The target is COB76_02835, a bacterial nucleoid-associated protein, one of a broad class of proteins that bind and help organize DNA. The binder is an antibody Fv with a heavy chain (HC) and a light chain (LC), and residues are counted sequentially along each chain as shown.

Target sequence: MDMAKMMQQAKVMQDKMQAMQAELANVEVTGQSGGGMVSVTMTCKGDMKNVTIAPEVMDPTDPDMVGDLVVAACNDAKSKADETLSERTKEMMSSMGLPSDIQLPM

Starting binder: VH: QVQLQETGGGLVQPGASMKLSCKASGFTSTDEFPYWVRQRPGQGLEWVAWIQTVLDSTDYNDKVKGRATITRDTSSNTAYLQMSSLTSEDTAVYYCARYYLDDTYWGQGTTVTVSS VL: DIVLTQTPLTLPVSPGQRATISCRASQSLLFLGVNLLQWYQQKPGQPPKLLVYWASKLASGVPARFSGSGSGTDFTLTIHPVEPEDFATYFCQQFDPGTITFGGGTKLEIK

Computed backbone of the complex, before any changes:
Amino acid sequence: MDMAKMMQQAKVMQDKMQAMQAELANVEVTGQSGGGMVSVTMTCKGDMKNVTIAPEVMDPTDPDMVGDLVVAACNDAKSKADETLSERTKEMMSSMGLPSDIQLPM
Amino acid sequence: QVQLQETGGGLVQPGASMKLSCKASGFTSTDEFPYWVRQRPGQGLEWVAWIQTVLDSTDYNDKVKGRATITRDTSSNTAYLQMSSLTSEDTAVYYCARYYLDDTYWGQGTTVTVSS
Amino acid sequence: DIVLTQTPLTLPVSPGQRATISCRASQSLLFLGVNLLQWYQQKPGQPPKLLVYWASKLASGVPARFSGSGSGTDFTLTIHPVEPEDFATYFCQQFDPGTITFGGGTKLEIK
Repeated sequence: MDMAKMMQQAKVMQDKMQAMQAELANVEVTGQSGGGMVSVTMTCKGDMKNVTIAPEVMDPTDPDMVGDLVVAACNDAKSKADETLSERTKEMMSSMGLPSDIQLPM
Repeated sequence: QVQLQETGGGLVQPGASMKLSCKASGFTSTDEFPYWVRQRPGQGLEWVAWIQTVLDSTDYNDKVKGRATITRDTSSNTAYLQMSSLTSEDTAVYYCARYYLDDTYWGQGTTVTVSS
Repeated sequence: DIVLTQTPLTLPVSPGQRATISCRASQSLLFLGVNLLQWYQQKPGQPPKLLVYWASKLASGVPARFSGSGSGTDFTLTIHPVEPEDFATYFCQQFDPGTITFGGGTKLEIK
């Protein structure tokens, strides 16, 4: 494989990664805690879009409970966002005939 | 369930052309990596061609380069192998395969016999 | 071009014994930390069946008696214990971005 072809493949790979990242900026995931009583929506890029909190968990005598549930819902949403990015990355590697878990030097 | 089905095999005369089809079903993505492998009677496995679906780039075994063309049709989820100037050396079972997420899926094969 | 050389060409074993099949590549198959080598089983009249991918990872549904090892240019498929259904031909395959090559095969035969 000559050097020019290797450089072109690297550029195409970078362009495809950038396009995937741009698409993921608009894909939303939802994390939940408390059996769904707290729900957080964010993009796969990590931009928070919405938090909903059921009235049943809004107890002014125990504000730490609500905070804990929001943290849990955010972490759940982040986990789903990370999983979505991982899956899309593996599919891109697969379409180029590469191992799904390969680490590109970029 | 993932299934691959080859069609287009049969008896052909030397110097003729053939076109094999591989229809896929059960995949949730069009980002598979199609390729063809053949096996001559009593012999081992020999790759024939692949197509990289993201870039539509192709490559071929040296034995078929210049007379083989691999293509795909995403709307029908079908890959094709077209070969010309067939000789008895091309007599084989032709398998289609698809690589996806570290797995490889195979069809049952279609037999091409090139007889004089 | 990468050449894969399998040894032995024919391997007689009895059920319950260990079978060891070697595949040697003319060039290193290590690409960005991954060995681009697979092992296939093939029985007459059937398509190849993937056993091991990326040198050492078992494909879904493959019994634990199969294992792959090796790195770079030297790879091994081990079957222990050999079962009656394991008598078949085994191929190694390199699968890198530029080429696909198969070894010549090893026929596992009942002794």

The starting design was modelled across two helical stretches of the target and the loop that follows the second. HC F33 and Q52 met target M96, HC V54 touched S95, and HC L55 reached V12 on the other helix. HC Y99, L101 and D102 ran along the target from K90 to S100. The LC covered the loop: F31 and L32 lay against I102, V34, L36 and W54 surrounded P99, K57 formed a salt bridge with D101, and F95 and P97 met G97 and L98. HC D31 sat near target E91, which carries the same negative charge.

Structures and outcomes alike are computed, not measured: each edit was judged by how a structure prediction model rated the interface with and without it.

The first round paired HC Q52H + Y100R, which is predicted to strongly diminish binding, so the starting design stayed the current lead. Q52 had lain on target M96 and hydrogen-bonded to its backbone, while Y100 had only light contact with E91 and S94. The model could not place either new side chain with confidence. The loss cannot be assigned to one edit, though Q52 had the more substantial contacts to lose.

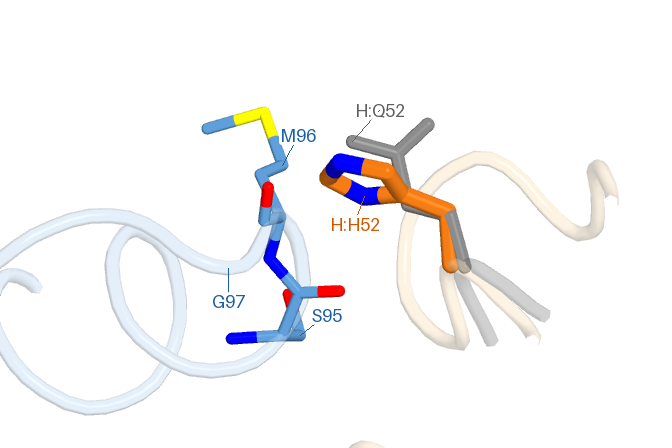
HC Q52H, laid onto the earlier design's pose near target S95, M96 and G97, with the old side chain in gray, the new one in orange and the target's residues in blue. Each close-up shows one of several predicted models, with close polar atoms joined by dashes; the description keeps to bonds found in a majority of the models.

The next round tried LC L32R + W54F, and the pair is predicted to diminish binding; the lead was unchanged. L32 had rested on target I102 and P105, and W54 on P99. Neither replacement was confidently placed. Arginine puts a charge where leucine had met greasy residues, a likely mismatch, but the smaller aromatic ring at position 54 may have contributed as well.

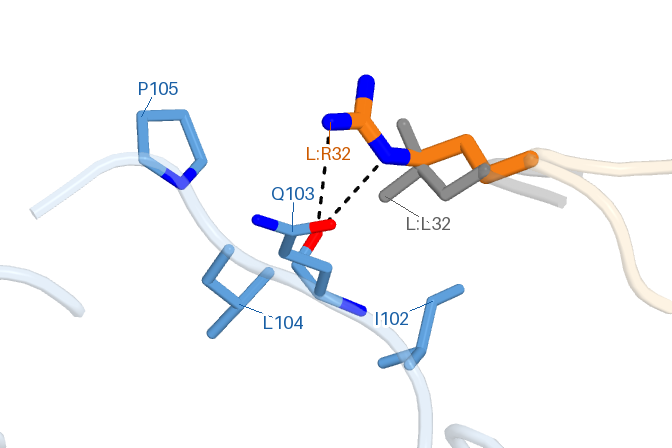
LC L32R beside target I102, Q103, L104 and P105.

HC D31Y + L101S followed. Together they are predicted to strongly diminish binding, and neither was kept. D31 had been the residue facing the like-charged E91. L101 had lain against K90, with its own backbone hydrogen-bonded to S94. No reliable contacts could be read for the new residues. Serine is smaller and more polar than leucine and probably could not replace its contact with K90, but the round does not separate that effect from the tyrosine's.

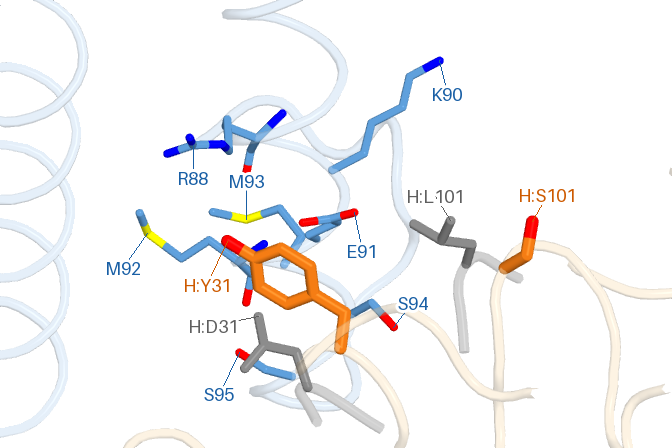
HC D31Y and L101S, laid onto the earlier design's pose, near target K90, E91, S94 and S95.

HC F33L was tested alone and is predicted to boost binding, so it became the current lead. Phenylalanine had covered target M96 and G97; the leucine contacted S95 instead. Nearby, HC L101 gained contact with S94 while HC Y99 lost its contact with L98. The smaller side chain may simply fit this spot better, since the contacts themselves were exchanged more than added.

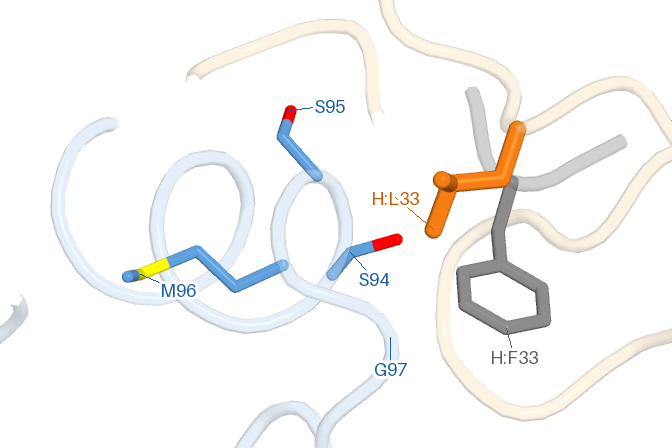
HC F33L near target S94, S95, M96 and G97.

In the round that tested LC T99S, binding is predicted to stay about the same, and the edit was not carried forward. Position 99 had no steady contact with the target before or after, which fits the flat result. A salt bridge between HC D59 and target K5 appeared in this model, without any clear predicted benefit.

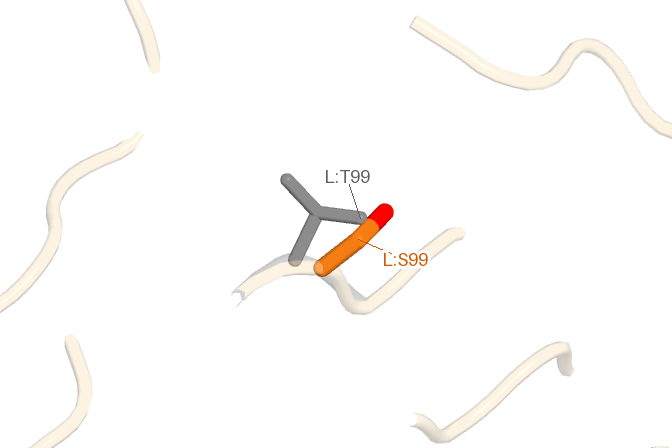
LC T99S, with the old binder laid onto the new pose; no target residue is close enough to be drawn.

HC D102N is predicted to diminish binding, and the lead kept its aspartate. D102 had hydrogen-bonded to S100, through both that residue's side chain and its backbone, and had lain against it. Asparagine kept the hydrogen bonds but not the close packing. HC Y99 regained L98, while HC L101 lost S94. Since the hydrogen bonds survived, the negative charge itself may matter, because a charged group can often hydrogen-bond more strongly than a neutral one.

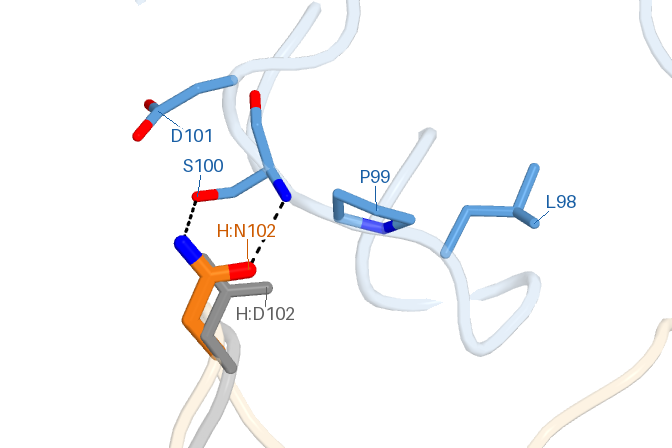
HC D102N near target L98, P99, S100 and D101.

HC L55S is also predicted to diminish binding and was set aside. Leucine had made a greasy contact with target V12, and the short, polar serine touched nothing steadily. Other contacts went too: HC Q52 with M96, HC L101 with S94, and HC D102 with S100. The simplest inference is that serine was too small to reach V12, with the wider losses adding to the effect.

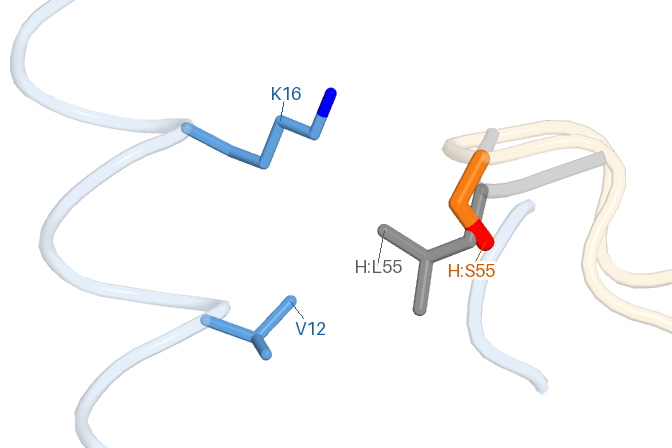
HC L55S near target V12 and K16.

A second edit at the same aspartate, HC D102I, is predicted to strongly diminish binding, and the lead did not change. The model found no dependable placement for the isoleucine. Its side chain is purely hydrocarbon and cannot form the hydrogen bonds to S100 that both aspartate and asparagine made, which probably explains why this swap fared worse than D102N.

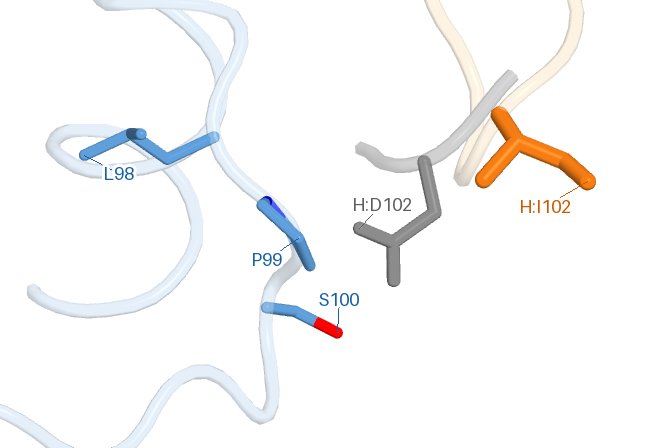
HC D102I near target L98, P99 and S100.

LC F31Y + P97A came next, a pair predicted to strongly diminish binding and therefore not adopted. Phenylalanine 31 had touched target L98 and I102; tyrosine kept L98 but lost I102. Position 97 moved its contact from L98 to Q9. Tyrosine's added hydroxyl may suit the greasy surroundings less well, but the pair does not show which edit did the damage.

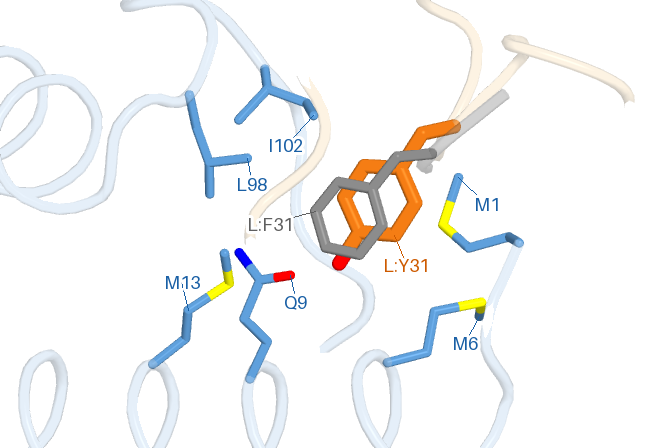
LC F31Y among target M1, M6, Q9, M13, L98 and I102.

HC D31E lengthened the side chain facing E91 while keeping its charge, and is predicted to leave binding about the same. The lead stood. Glutamate lay against E91, and several contacts appeared elsewhere: the HC V54 backbone hydrogen-bonded to K16, HC L55 touched M96, and HC Y99 touched L98. Those additions brought no clear predicted gain, perhaps because two negative charges still faced each other.

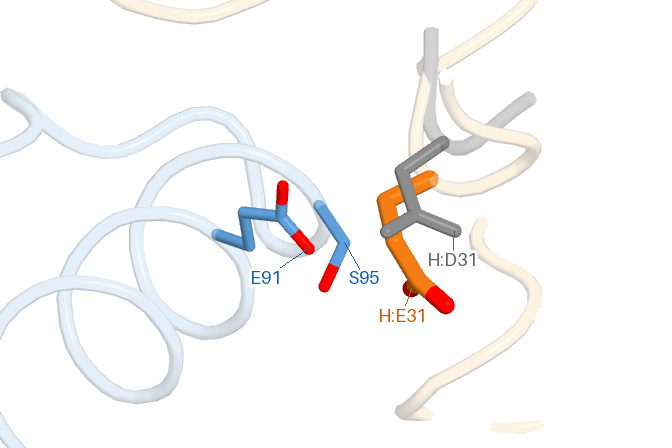
HC D31E facing target E91 and S95.

With LC P97I, binding is again predicted to stay about the same, and proline was retained. Its contact with target L98 disappeared, and isoleucine only grazed Q9. Taken alone, then, the L98 contact at this position seems dispensable. That casts some suspicion on F31Y in the earlier pair, although alanine and isoleucine are not equivalent.

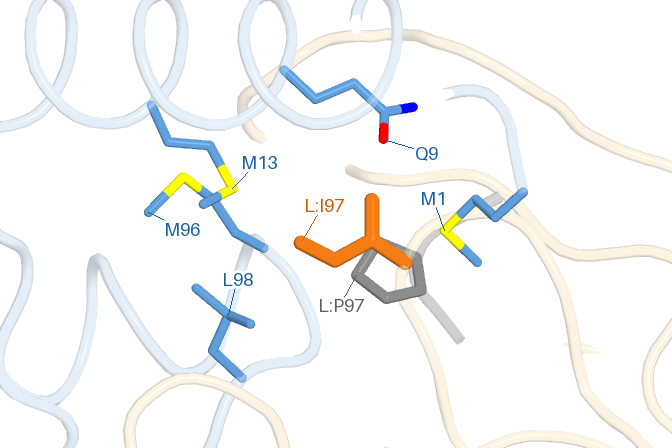
LC P97I near target M1, Q9, M13, M96 and L98.

The pair HC T53D + LC F95Y is predicted to strongly diminish binding, and neither edit was retained. T53 had made only slight contact with target S95, while F95 had lain on G97. Neither new side chain was modelled with confidence. One edit added a charge and the other a hydroxyl group, and the contacts do not reveal which was responsible.

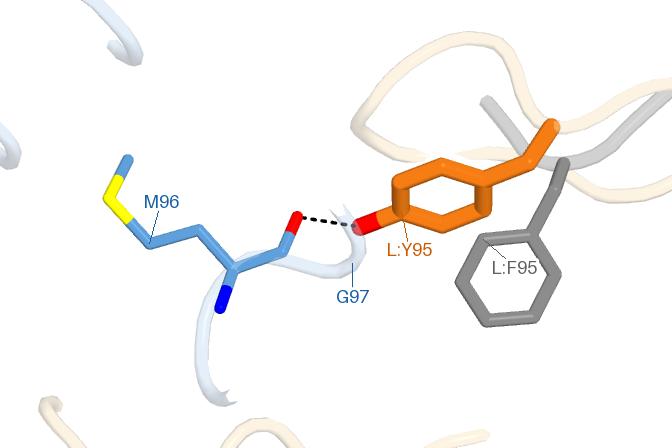
LC F95Y near target M96 and G97.

HC D31S + L55N is predicted to boost binding, and both edits passed into a new current lead. S31 hydrogen-bonded to E91 and lay against it, and its backbone hydrogen-bonded to that of S95. HC S29 also gained a hydrogen bond to E91, HC L33 reached M96, and HC Q52 hydrogen-bonded to Q9. In exchange, Q52 lost its packing against M96 and L101 its contact with S94, while N55 had little hold on V12. Replacing a negative charge with a small polar group beside E91 is a plausible source of the gain, but what N55 contributed is unknown.

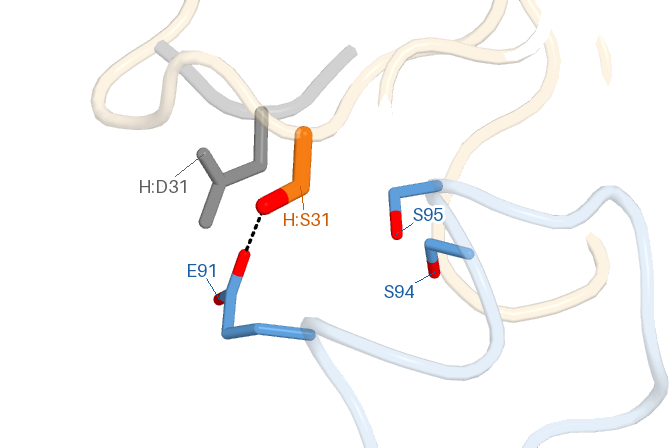
HC D31S near target E91, S94 and S95.

LC D96G is predicted to boost binding as well, and it joined the lead. Aspartate had lain against target M1; glycine made only faint contact with G97, and the HC V54 backbone lost its hydrogen bond to K16. The contacts therefore do not explain the gain. One possibility is that a charged side chain beside a greasy methionine was a poor match.

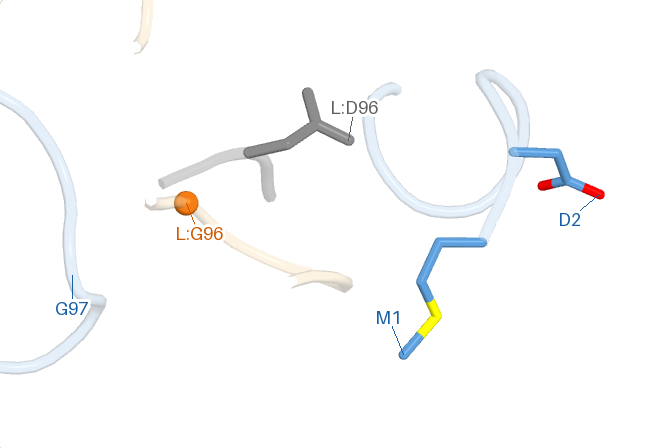
LC D96G near target M1, D2 and G97.

HC S31D + LC A59Q returned the aspartate to position 31 and enlarged a light-chain residue. The pair is predicted to diminish binding, so serine and alanine stayed. D31 again faced E91 without the hydrogen bonds serine had made, HC S29 lost its own bond to E91, and HC T53 lost its packing against S95. LC position 59 had no steady target contact with either residue. The restored charge clash is therefore the likelier cause, though the pairing leaves some doubt.

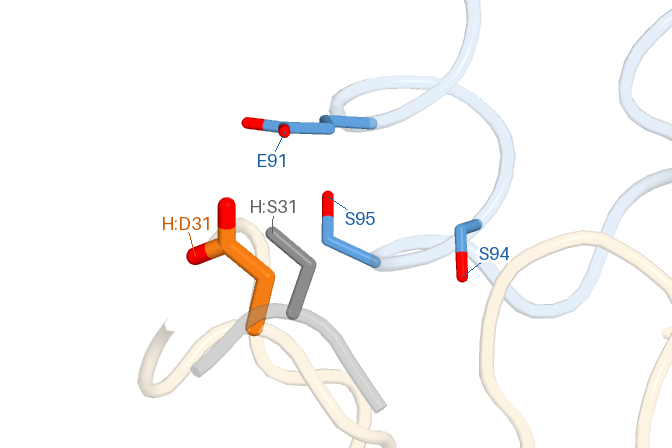
HC S31D near target E91, S94 and S95.

LC T99F is predicted to leave binding about the same, and threonine was kept. It had only brushed target M1, and the much larger phenylalanine found no steady contact at all. As with serine, this position appears to lie too far to the side to matter much.

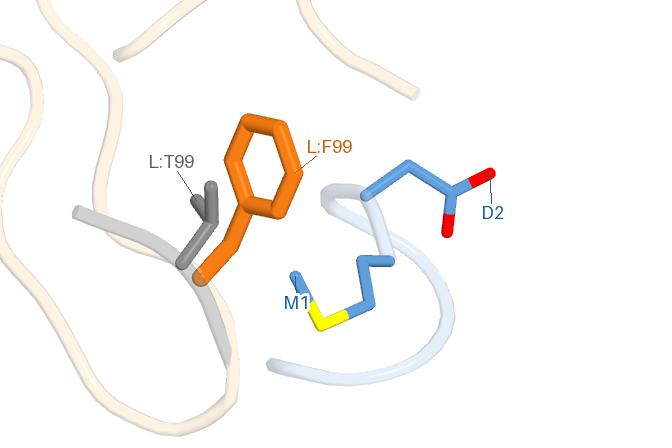
LC T99F near target M1 and D2.

HC Q52G is predicted to strongly diminish binding, and the lead kept glutamine. Q52 had hydrogen-bonded to Q9 and to the backbone of M96 while also lying against M96. Glycine has no side chain to do any of this; it had only faint contact with Q8 and K11, and the whole binder was modelled in a different pose. Here the edit stood alone, so the predicted loss belongs to position 52.

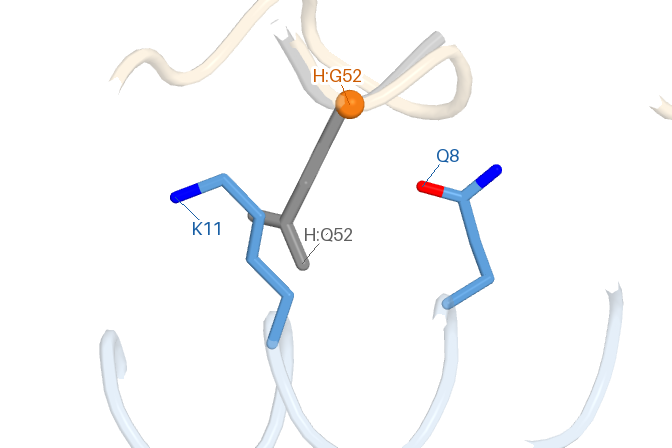
HC Q52G near target Q8 and K11, with the old binder laid onto the new pose.

HC T53V is predicted to diminish binding and was not adopted. In the lead, T53 had hydrogen-bonded to the backbone of target S95 through both its side chain and its own backbone, and had lain against that residue. Valine is similar in size but lacks the hydroxyl group, and it held no steady contact. Losing that polar group is the likely reason.

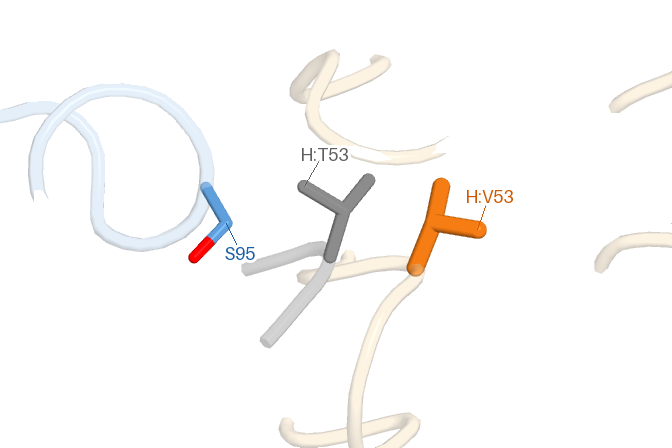
HC T53V near target S95.

The best design overall therefore carries HC D31S, F33L and L55N with LC D96G. Relative to the starting binder, it is predicted to boost binding by a large margin, with moderate confidence in the modelled interface.

Final binder: VH: QVQLQETGGGLVQPGASMKLSCKASGFTSTSELPYWVRQRPGQGLEWVAWIQTVNDSTDYNDKVKGRATITRDTSSNTAYLQMSSLTSEDTAVYYCARYYLDDTYWGQGTTVTVSS VL: DIVLTQTPLTLPVSPGQRATISCRASQSLLFLGVNLLQWYQQKPGQPPKLLVYWASKLASGVPARFSGSGSGTDFTLTIHPVEPEDFATYFCQQFGPGTITFGGGTKLEIK

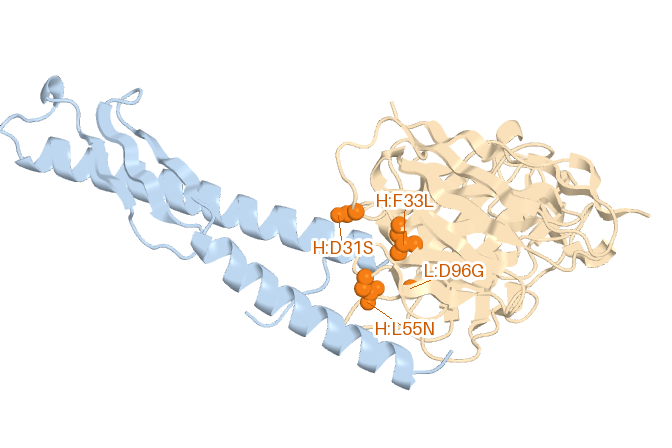
The whole final complex, with the target in pale blue, the binder in pale orange and the side chains that differ from the start as orange spheres.

For this target, the predictions favor a heavy chain that follows the second helix into its loop with precise polar contacts. Position 52 wants glutamine, which can both hydrogen-bond and lie against M96; glycine was costly alone, and histidine was costly in a pair. Position 53 wants threonine for its hydrogen bonds to the S95 backbone. Position 102 wants aspartate facing S100: asparagine was worse and isoleucine much worse.

Beside E91, a small neutral polar residue at HC 31 is favored over a negative charge, although both serine's gain and aspartate's return came in pairs. Being neutral may not be enough, since tyrosine appeared in a poor pair. Leucine is favored over phenylalanine at HC 33. At HC 55, serine was worse than leucine, yet asparagine was part of an improving pair, so the need there is unsettled.

On the light chain, the final model surrounds P99 with V34, L36 and W54, sets F31 and L32 against I102, and pairs K57 with D101. The pairs that altered F31, L32, W54 or F95 all fared worse, which argues for keeping greasy and aromatic side chains here, though none of these positions was tested alone. Glycine is favored over aspartate at 96, position 97 tolerated isoleucine, and position 99 made little difference. What the predictions advise against is negative charge facing E91, loss of the polar groups at HC 52, 53 and 102, and, more tentatively, polar or charged replacements on the light chain's greasy face.